Side-chain substitutions in a nanobody against a Bacillales post-transcriptional regulator

The target was a post-transcriptional regulator from Bacillales, or possibly one domain of it: MGVEEISNMQFDVDIQMMCKSKAEEFRLIGYEHVTGKDIWTCVSSKYAKEGIPPLYKLANDILSLKVTSFMNFMTMSAYRGATFD

The starting binder was a nanobody (VHH) of 121 residues: EVQLVESGGGLVQPGGSLTLSCAASGFISGITFMAWYRQAPGKKRELVAGIFSSGRTFYADSVKGRFTISRDNAKNSVYLQMNSLRAEDTAVYYCAALATASDPGRTRLYWGQGTLVTVSS

Predicted complex (target, then binder):
Amino acid sequence: MGVEEISNMQFDVDIQMMCKSKAEEFRLIGYEHVTGKDIWTCVSSKYAKEGIPPLYKLANDILSLKVTSFMNFMTMSAYRGATFD
Amino acid sequence: EVQLVESGGGLVQPGGSLTLSCAASGFISGITFMAWYRQAPGKKRELVAGIFSSGRTFYADSVKGRFTISRDNAKNSVYLQMNSLRAEDTAVYYCAALATASDPGRTRLYWGQGTLVTVSS
Repeated sequence: MGVEEISNMQFDVDIQMMCKSKAEEFRLIGYEHVTGKDIWTCVSSKYAKEGIPPLYKLANDILSLKVTSFMNFMTMSAYRGATFD
Repeated sequence: EVQLVESGGGLVQPGGSLTLSCAASGFISGITFMAWYRQAPGKKRELVAGIFSSGRTFYADSVKGRFTISRDNAKNSVYLQMNSLRAEDTAVYYCAALATASDPGRTRLYWGQGTLVTVSS
């Protein structure tokens, strides 16, 4: 039985901790309500079209996420009427 | 404050080997992840290899099989063994660490100042 590489990324403890750490970075600079889930939602939003990338690219996508890109994502999501309940 | 210091860069011939070292210092409560990035002239900085506190590693496709990342948690250090070096590996190599300073709940990605690796035939 092969490991399902794509499905494991969402539940990967190392990736979850990266997202949590990235959220802490954004909270430090003033975006107090950002969670690791918000980071994952933002970073993974492009993977629906392209598929989940290899671990090194996924890690880089999380680590290199800029707060301006994240805030633009959250703003565009709000304009489309989406709420992240 | 956390400070990263790289060493081990230099000039090496194609096919050669080089080991980069990086030590994190300062008041550190934890390091979740350590990595090596590189930036060639005129190119974007790219992630080369990473290692989690769990010991799990990953590599960019361009370096798989040639580079090996390792860490020594007791010394807050990360190493990059580079074998079978090619001209395309010429770059400034940066150490990065996702670390928590002694201020509780304060985590960020810290960067070293870089060490130059030149692979020249």

The site was almost entirely helical. One stretch of the target ran from Asp12, in a loop, through Asp14, Met17, Met18, Ser21, Glu24 and Glu25 to Leu28, and another supplied Leu55, Tyr56, Ala59, Asn60 and Leu63. The nanobody met this mix of acidic and hydrophobic surface with its three binding loops (CDR1, CDR2 and CDR3) and part of its framework. Residue numbers here run sequentially along each chain and follow no antibody scheme.

All structures and binding changes below were computed, and none was measured. In each round, a script made one substitution in the parent, meaning the best design up to that point.

1. S54Y, in CDR2, was predicted to impair binding severely. The binder's Ser54 had formed a hydrogen bond to the target's Asp14, whereas the tyrosine variant could not be placed on the target with confidence. Both side chains carry a hydroxyl, but tyrosine holds it much farther from the backbone, so the likely problem was too much length and bulk for a short-range bond. Ser54 stayed.

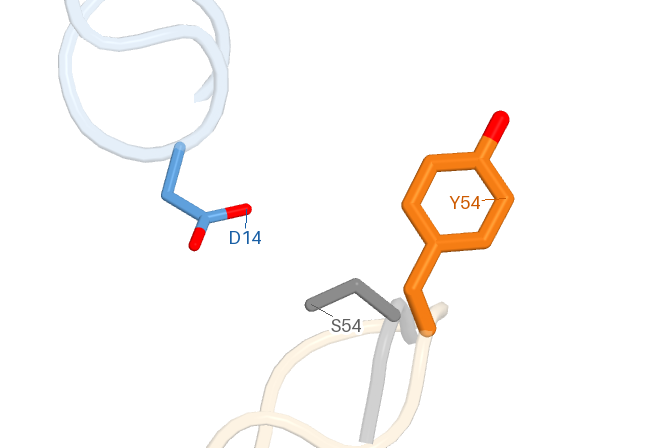
S54Y beside the target's Asp14, with the old side chain in gray, the new one in orange and the target residue in blue. The close-ups each come from a single predicted structure, whose polar contacts are dashed; the text follows the consensus of the predictions, so the two can differ.

2. With S53R, one position earlier in CDR2, predicted binding was essentially unchanged. Neither serine nor arginine kept up a contact with the target. A positive charge might seem useful near an acidic patch, but this one apparently found no partner, and the parent was retained.

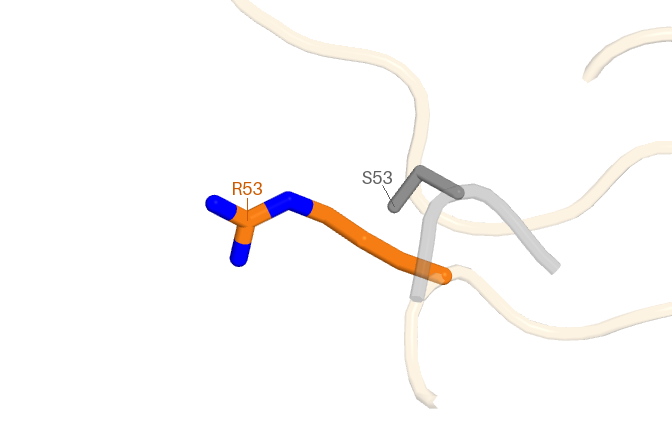
S53R, with no target residue near enough to be drawn.

3. The CDR3 substitution R108Y was predicted to be tolerated, with no gain. Arg108 had rested against the target's Leu28, and tyrosine did the same. Either the hydrocarbon stem of arginine or an aromatic ring can cover a leucine, which may be why the exchange mattered so little. It was not carried forward.

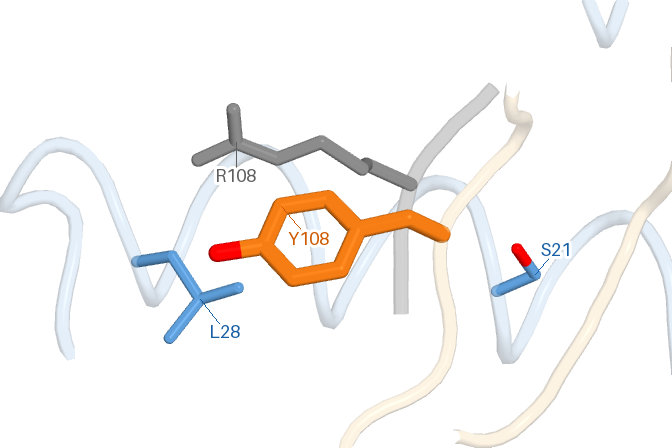
R108Y with the target's Ser21 and Leu28.

4. R56Y, in CDR2, underperformed the parent in silico by a wide margin. Arg56 had made salt bridges to the target's Asp12 and Asp14 while lying against Leu55. With tyrosine, no reliable bound arrangement emerged. The substitution removed the charge that matched those aspartates, and a rigid ring in place of a flexible chain may have added to the cost. The parent kept its arginine.

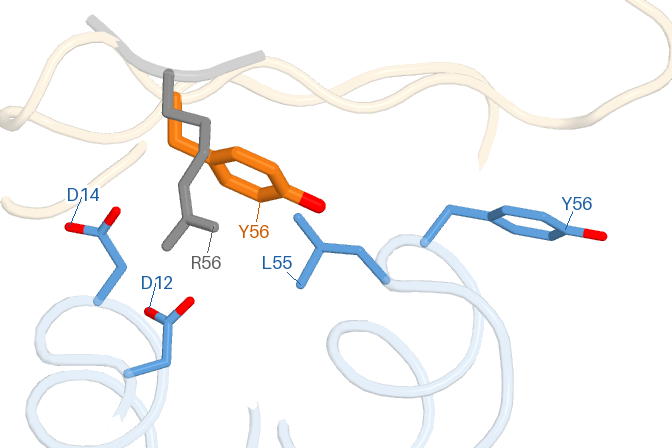
R56Y laid onto the parent's pose, with the target's Asp12, Asp14, Leu55 and Tyr56.

5. F58N, also in CDR2, was predicted to improve binding. Phe58 had packed against the target's Leu55, Tyr56 and Ala59, and the smaller asparagine still reached Leu55 and Tyr56. Elsewhere, the binder's Thr32 gained a hydrogen bond to the target's Ser21, and framework residue Tyr37 came into contact with the target's Asn60. Removing the ring may have let the nanobody settle more snugly across the site. This variant became the parent.

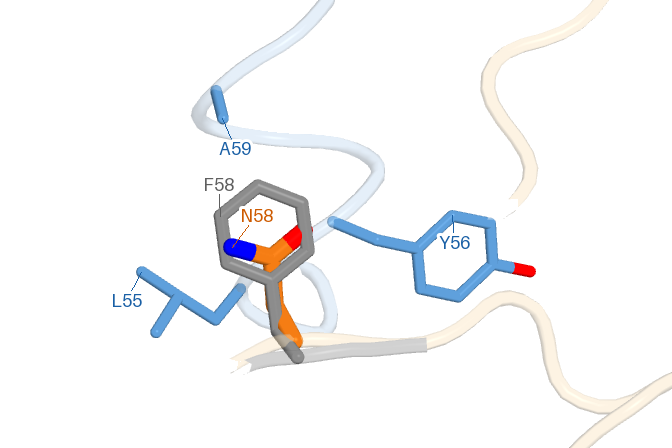
F58N with the target's Leu55, Tyr56 and Ala59.

6. Predicted binding was far weaker after T107L in CDR3. Thr107 had sat against the target's Ser21 and Glu24, and the leucine variant had no dependable placement. A small side chain with a hydroxyl suits such polar neighbors, while a larger, purely hydrophobic one probably crowded them and offered no hydrogen bond in return. The substitution was dropped.

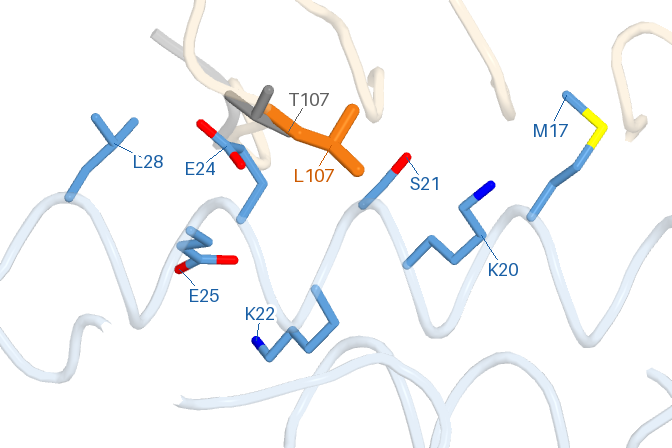
T107L superimposed on the parent's pose, among target residues including Ser21, Glu24 and Glu25.

7. F52H, in CDR2, was computed to be strongly unfavorable. In the parent, Phe52 lay against the target's Asp14, Met18 and Leu55, but with histidine the geometry of the complex became uncertain. Histidine is aromatic, yet its ring is smaller and much more polar, and it was plausibly a poor cover for methionine and leucine. Phe52 remained.

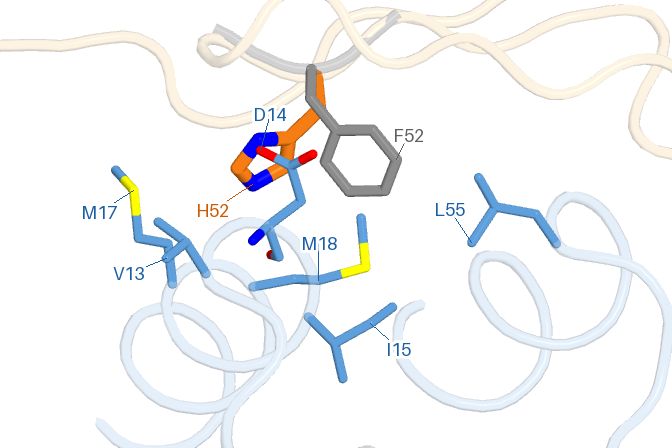
F52H laid onto the parent's pose, with nearby target residues including Asp14, Met18 and Leu55.

8. L98A, in CDR3, was predicted to be highly damaging. The parent's Leu98 touched the target's Met18, Ser21 and Leu63, spanning both stretches of the site. The alanine variant gave no trustworthy complex to inspect, but a lone methyl group would probably have left a gap where leucine had buried hydrophobic surface. The parent was unchanged.

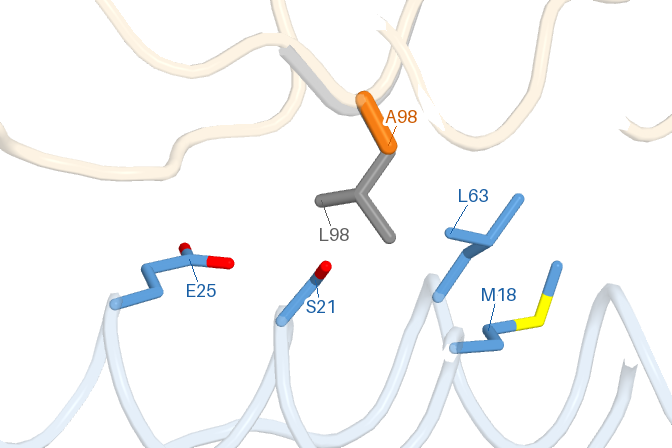
L98A overlaid on the parent's pose, with the target's Met18, Ser21, Glu25 and Leu63.

9. F52Q, back in CDR2, made predicted binding much weaker. Phenylalanine's packing against the target's Asp14, Met18 and Leu55 gave way to a complex too uncertain to interpret. Glutamine has reasonable reach, but it is flexible and ends in a polar amide. As with histidine, the loss of a broad nonpolar face was the likely cause, and the variant was set aside.

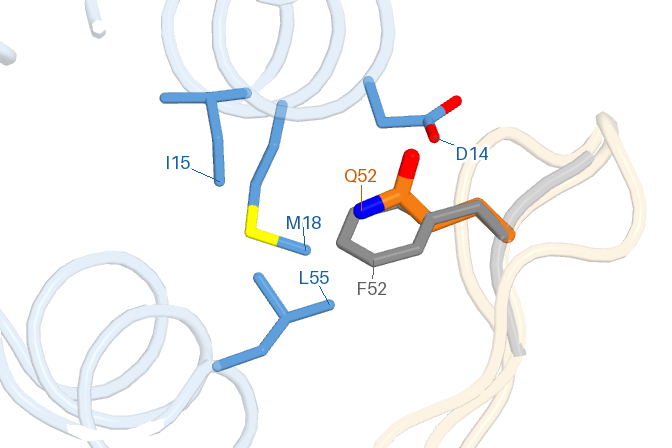
F52Q placed on the parent's pose, with the target's Asp14, Ile15, Met18 and Leu55.

10. The CDR1 substitution F33W greatly underperformed the parent in silico. Phe33 had fitted against the target's Met18, Ala59 and Leu63, and tryptophan kept Met18 and Leu63 but lost Ala59. The binder's Tyr37 also lost its hydrogen bond and packing with the target's Asn60, and its Thr107 no longer packed against the target's Glu24. These scattered losses suggested that the larger ring had wedged the surfaces out of alignment. Phe33 was kept.

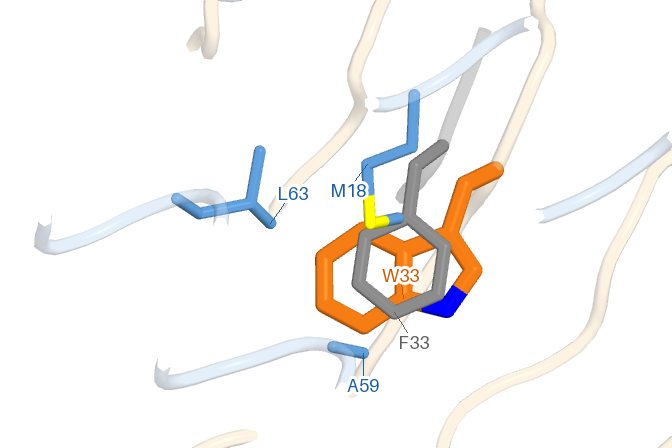
F33W with the target's Met18, Ala59 and Leu63.

11. L109T, in CDR3, was computed to be favorable. Leu109 had simply leaned on the target's Leu63. Threonine preserved that contact and added hydrogen bonds to the target's Glu25 through both backbone and side chain. The binder's Thr32 also gained packing against the target's Ser21, as did its Tyr37 against Leu63. With a methyl and a hydroxyl, threonine seemed well matched to a border between hydrophobic and acidic surface. The variant, which also carried Asn58, became the parent.

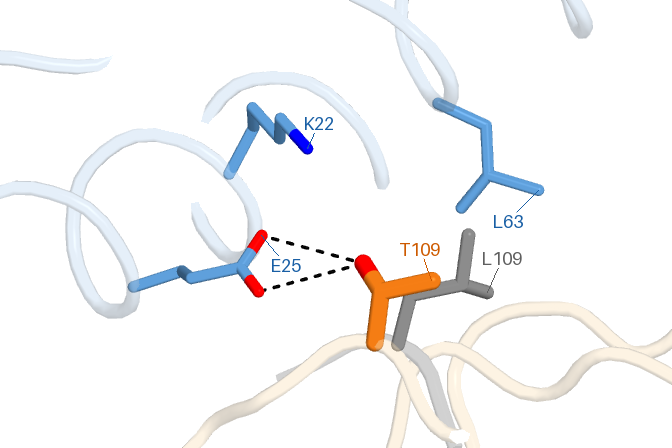
L109T with the target's Lys22, Glu25 and Leu63.

12. R56M, in CDR2, was predicted to impair binding. The salt bridges to the target's Asp12 and Asp14 disappeared, along with the packing against Asp14 and Leu55, and methionine lay against the target's Gln10 and Phe11 instead. The binder's Ser54 also picked up Gln10, while its Leu98 lost the target's Met18. A flexible, neutral chain was apparently easier to accommodate than tyrosine had been, but its new contacts did not seem to repay the lost charge pairing. Arg56 stayed.

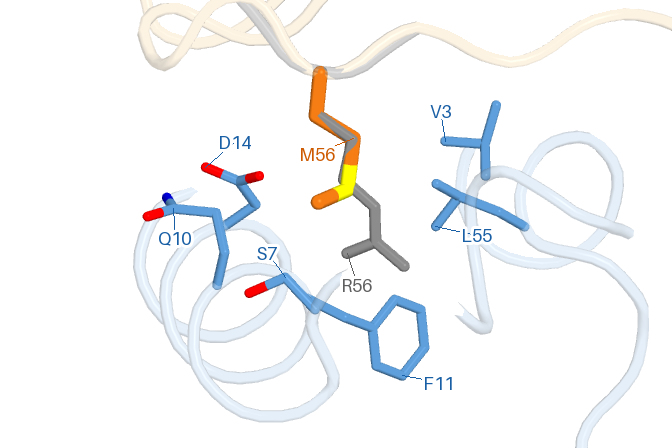
R56M with the parent laid onto the new pose, near target residues including Gln10, Phe11, Asp14 and Leu55.

13. With F52L in CDR2, predicted binding was far weaker than the parent's. Where Phe52 had covered the target's Asp14, Met18 and Leu55, the leucine variant yielded no convincing binding mode. Because leucine is thoroughly nonpolar, this suggested that hydrophobicity alone was insufficient and that the ring's size or flatness mattered too. The substitution was not kept.

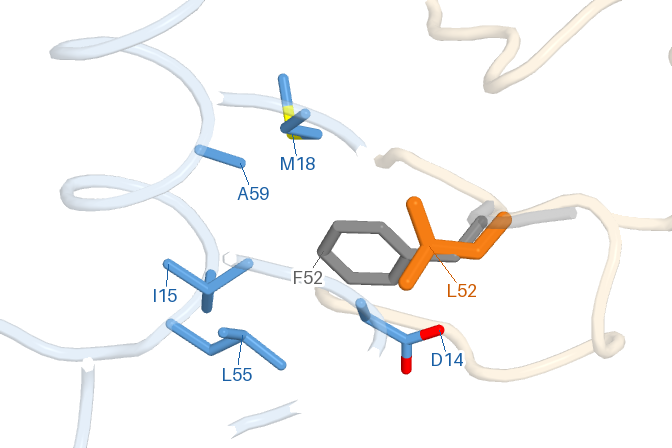
F52L superimposed on the parent's pose, with the target's Asp14, Ile15, Met18, Leu55 and Ala59.

14. R108H, in CDR3, was computed to be neutral. In this parent, Arg108 only grazed the target's Glu25 and Leu28, whereas histidine formed a hydrogen bond to Glu25. That bond brought no evident benefit, perhaps because it merely replaced bonds to water. Together with the earlier tyrosine, the result pointed to a permissive position, and the parent stood.

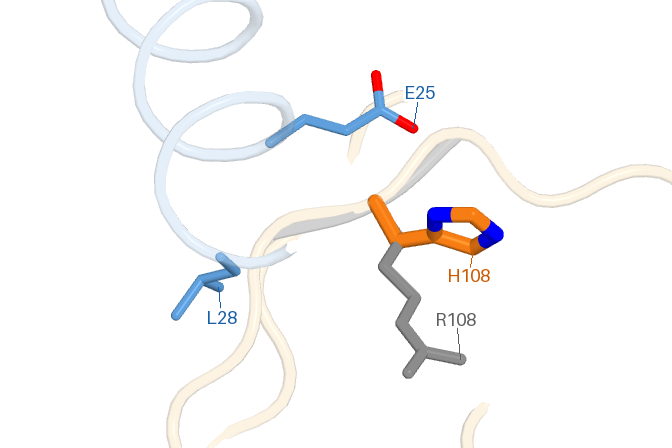
R108H with the target's Glu25 and Leu28.

15. R106S, also in CDR3, left predicted binding about where it was. Arg106 had touched the target's Leu28, and the much shorter serine still did. The contact therefore probably depended on atoms near the backbone, with little help from arginine's charged tip. Serine was not adopted.

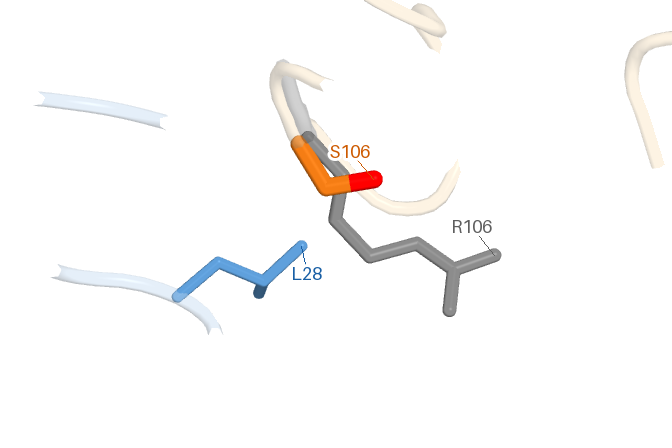
R106S next to the target's Leu28.

16. F52W, in CDR2, was predicted to be tolerated, performing on a par with the parent. Tryptophan kept phenylalanine's contacts with the target's Asp14, Met18 and Leu55 and extended to Ala59, while the binder's Asp61 gained contact with the target's Tyr56. It was the only replacement tried here that held up, consistent with a need for a large, mostly nonpolar aromatic face. The added contacts gave no net advantage, so Phe52 remained.

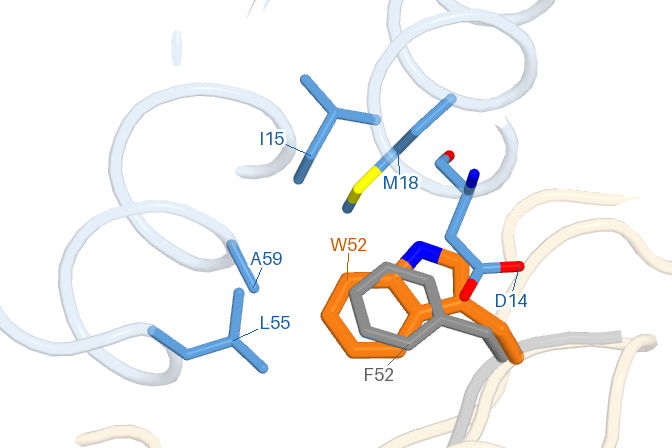
F52W with the target's Asp14, Ile15, Met18, Leu55 and Ala59.

The best design overall was the parent from round 11, which carried F58N and L109T. It far outperformed the starting nanobody in silico, and its interface was predicted with confidence.

Its sequence was: EVQLVESGGGLVQPGGSLTLSCAASGFISGITFMAWYRQAPGKKRELVAGIFSSGRTNYADSVKGRFTISRDNAKNSVYLQMNSLRAEDTAVYYCAALATASDPGRTRTYWGQGTLVTVSS

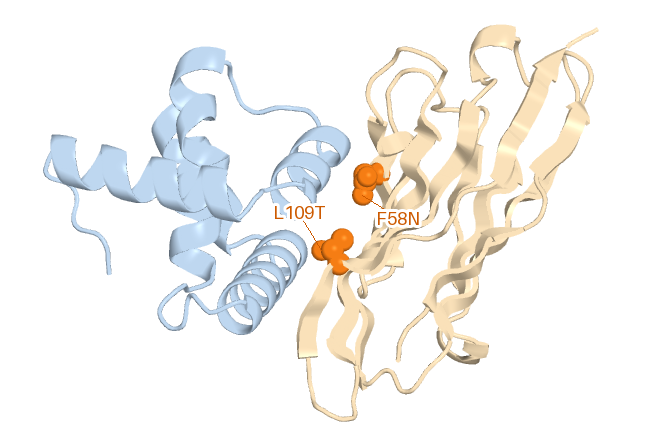
The whole final complex, with the target in pale blue, the binder in pale orange and the side chains changed by F58N and L109T as orange spheres.

For this target, the predictions favored a closely fitted hydrophobic center, with the binder's Phe33, Phe52 and Leu98 gathered around the target's Met18 and reaching across to Leu55, Ala59 and Leu63. Each position had its own size preference. Position 52 accepted phenylalanine or tryptophan, position 33 strongly preferred phenylalanine to tryptophan, and position 98 appeared to need more bulk than alanine could supply.

Around that center, they favored polar partners for the target's acidic residues: arginine at binder position 56 for Asp12 and Asp14, serine at 54 for Asp14, threonine at 107 for Glu24 and threonine at 109 for Glu25. Asparagine was preferred to phenylalanine at 58. The binder's Thr32 and Tyr37 made further hydrogen bonds to the target's Ser21 and Asn60, although neither position was varied. Binder positions 53, 106 and 108 were indifferent to the substitutions tried.

The changes to avoid, by these predictions, were bulky replacements for the small hydroxyl side chains at binder positions 54 and 107, loss of the charge at 56, a polar or nonaromatic residue at 52, a larger ring at 33 and truncation at 98. An added contact did not always strengthen predicted binding, and the designs that fared best matched each side chain's size and polarity to the patch of target it faced.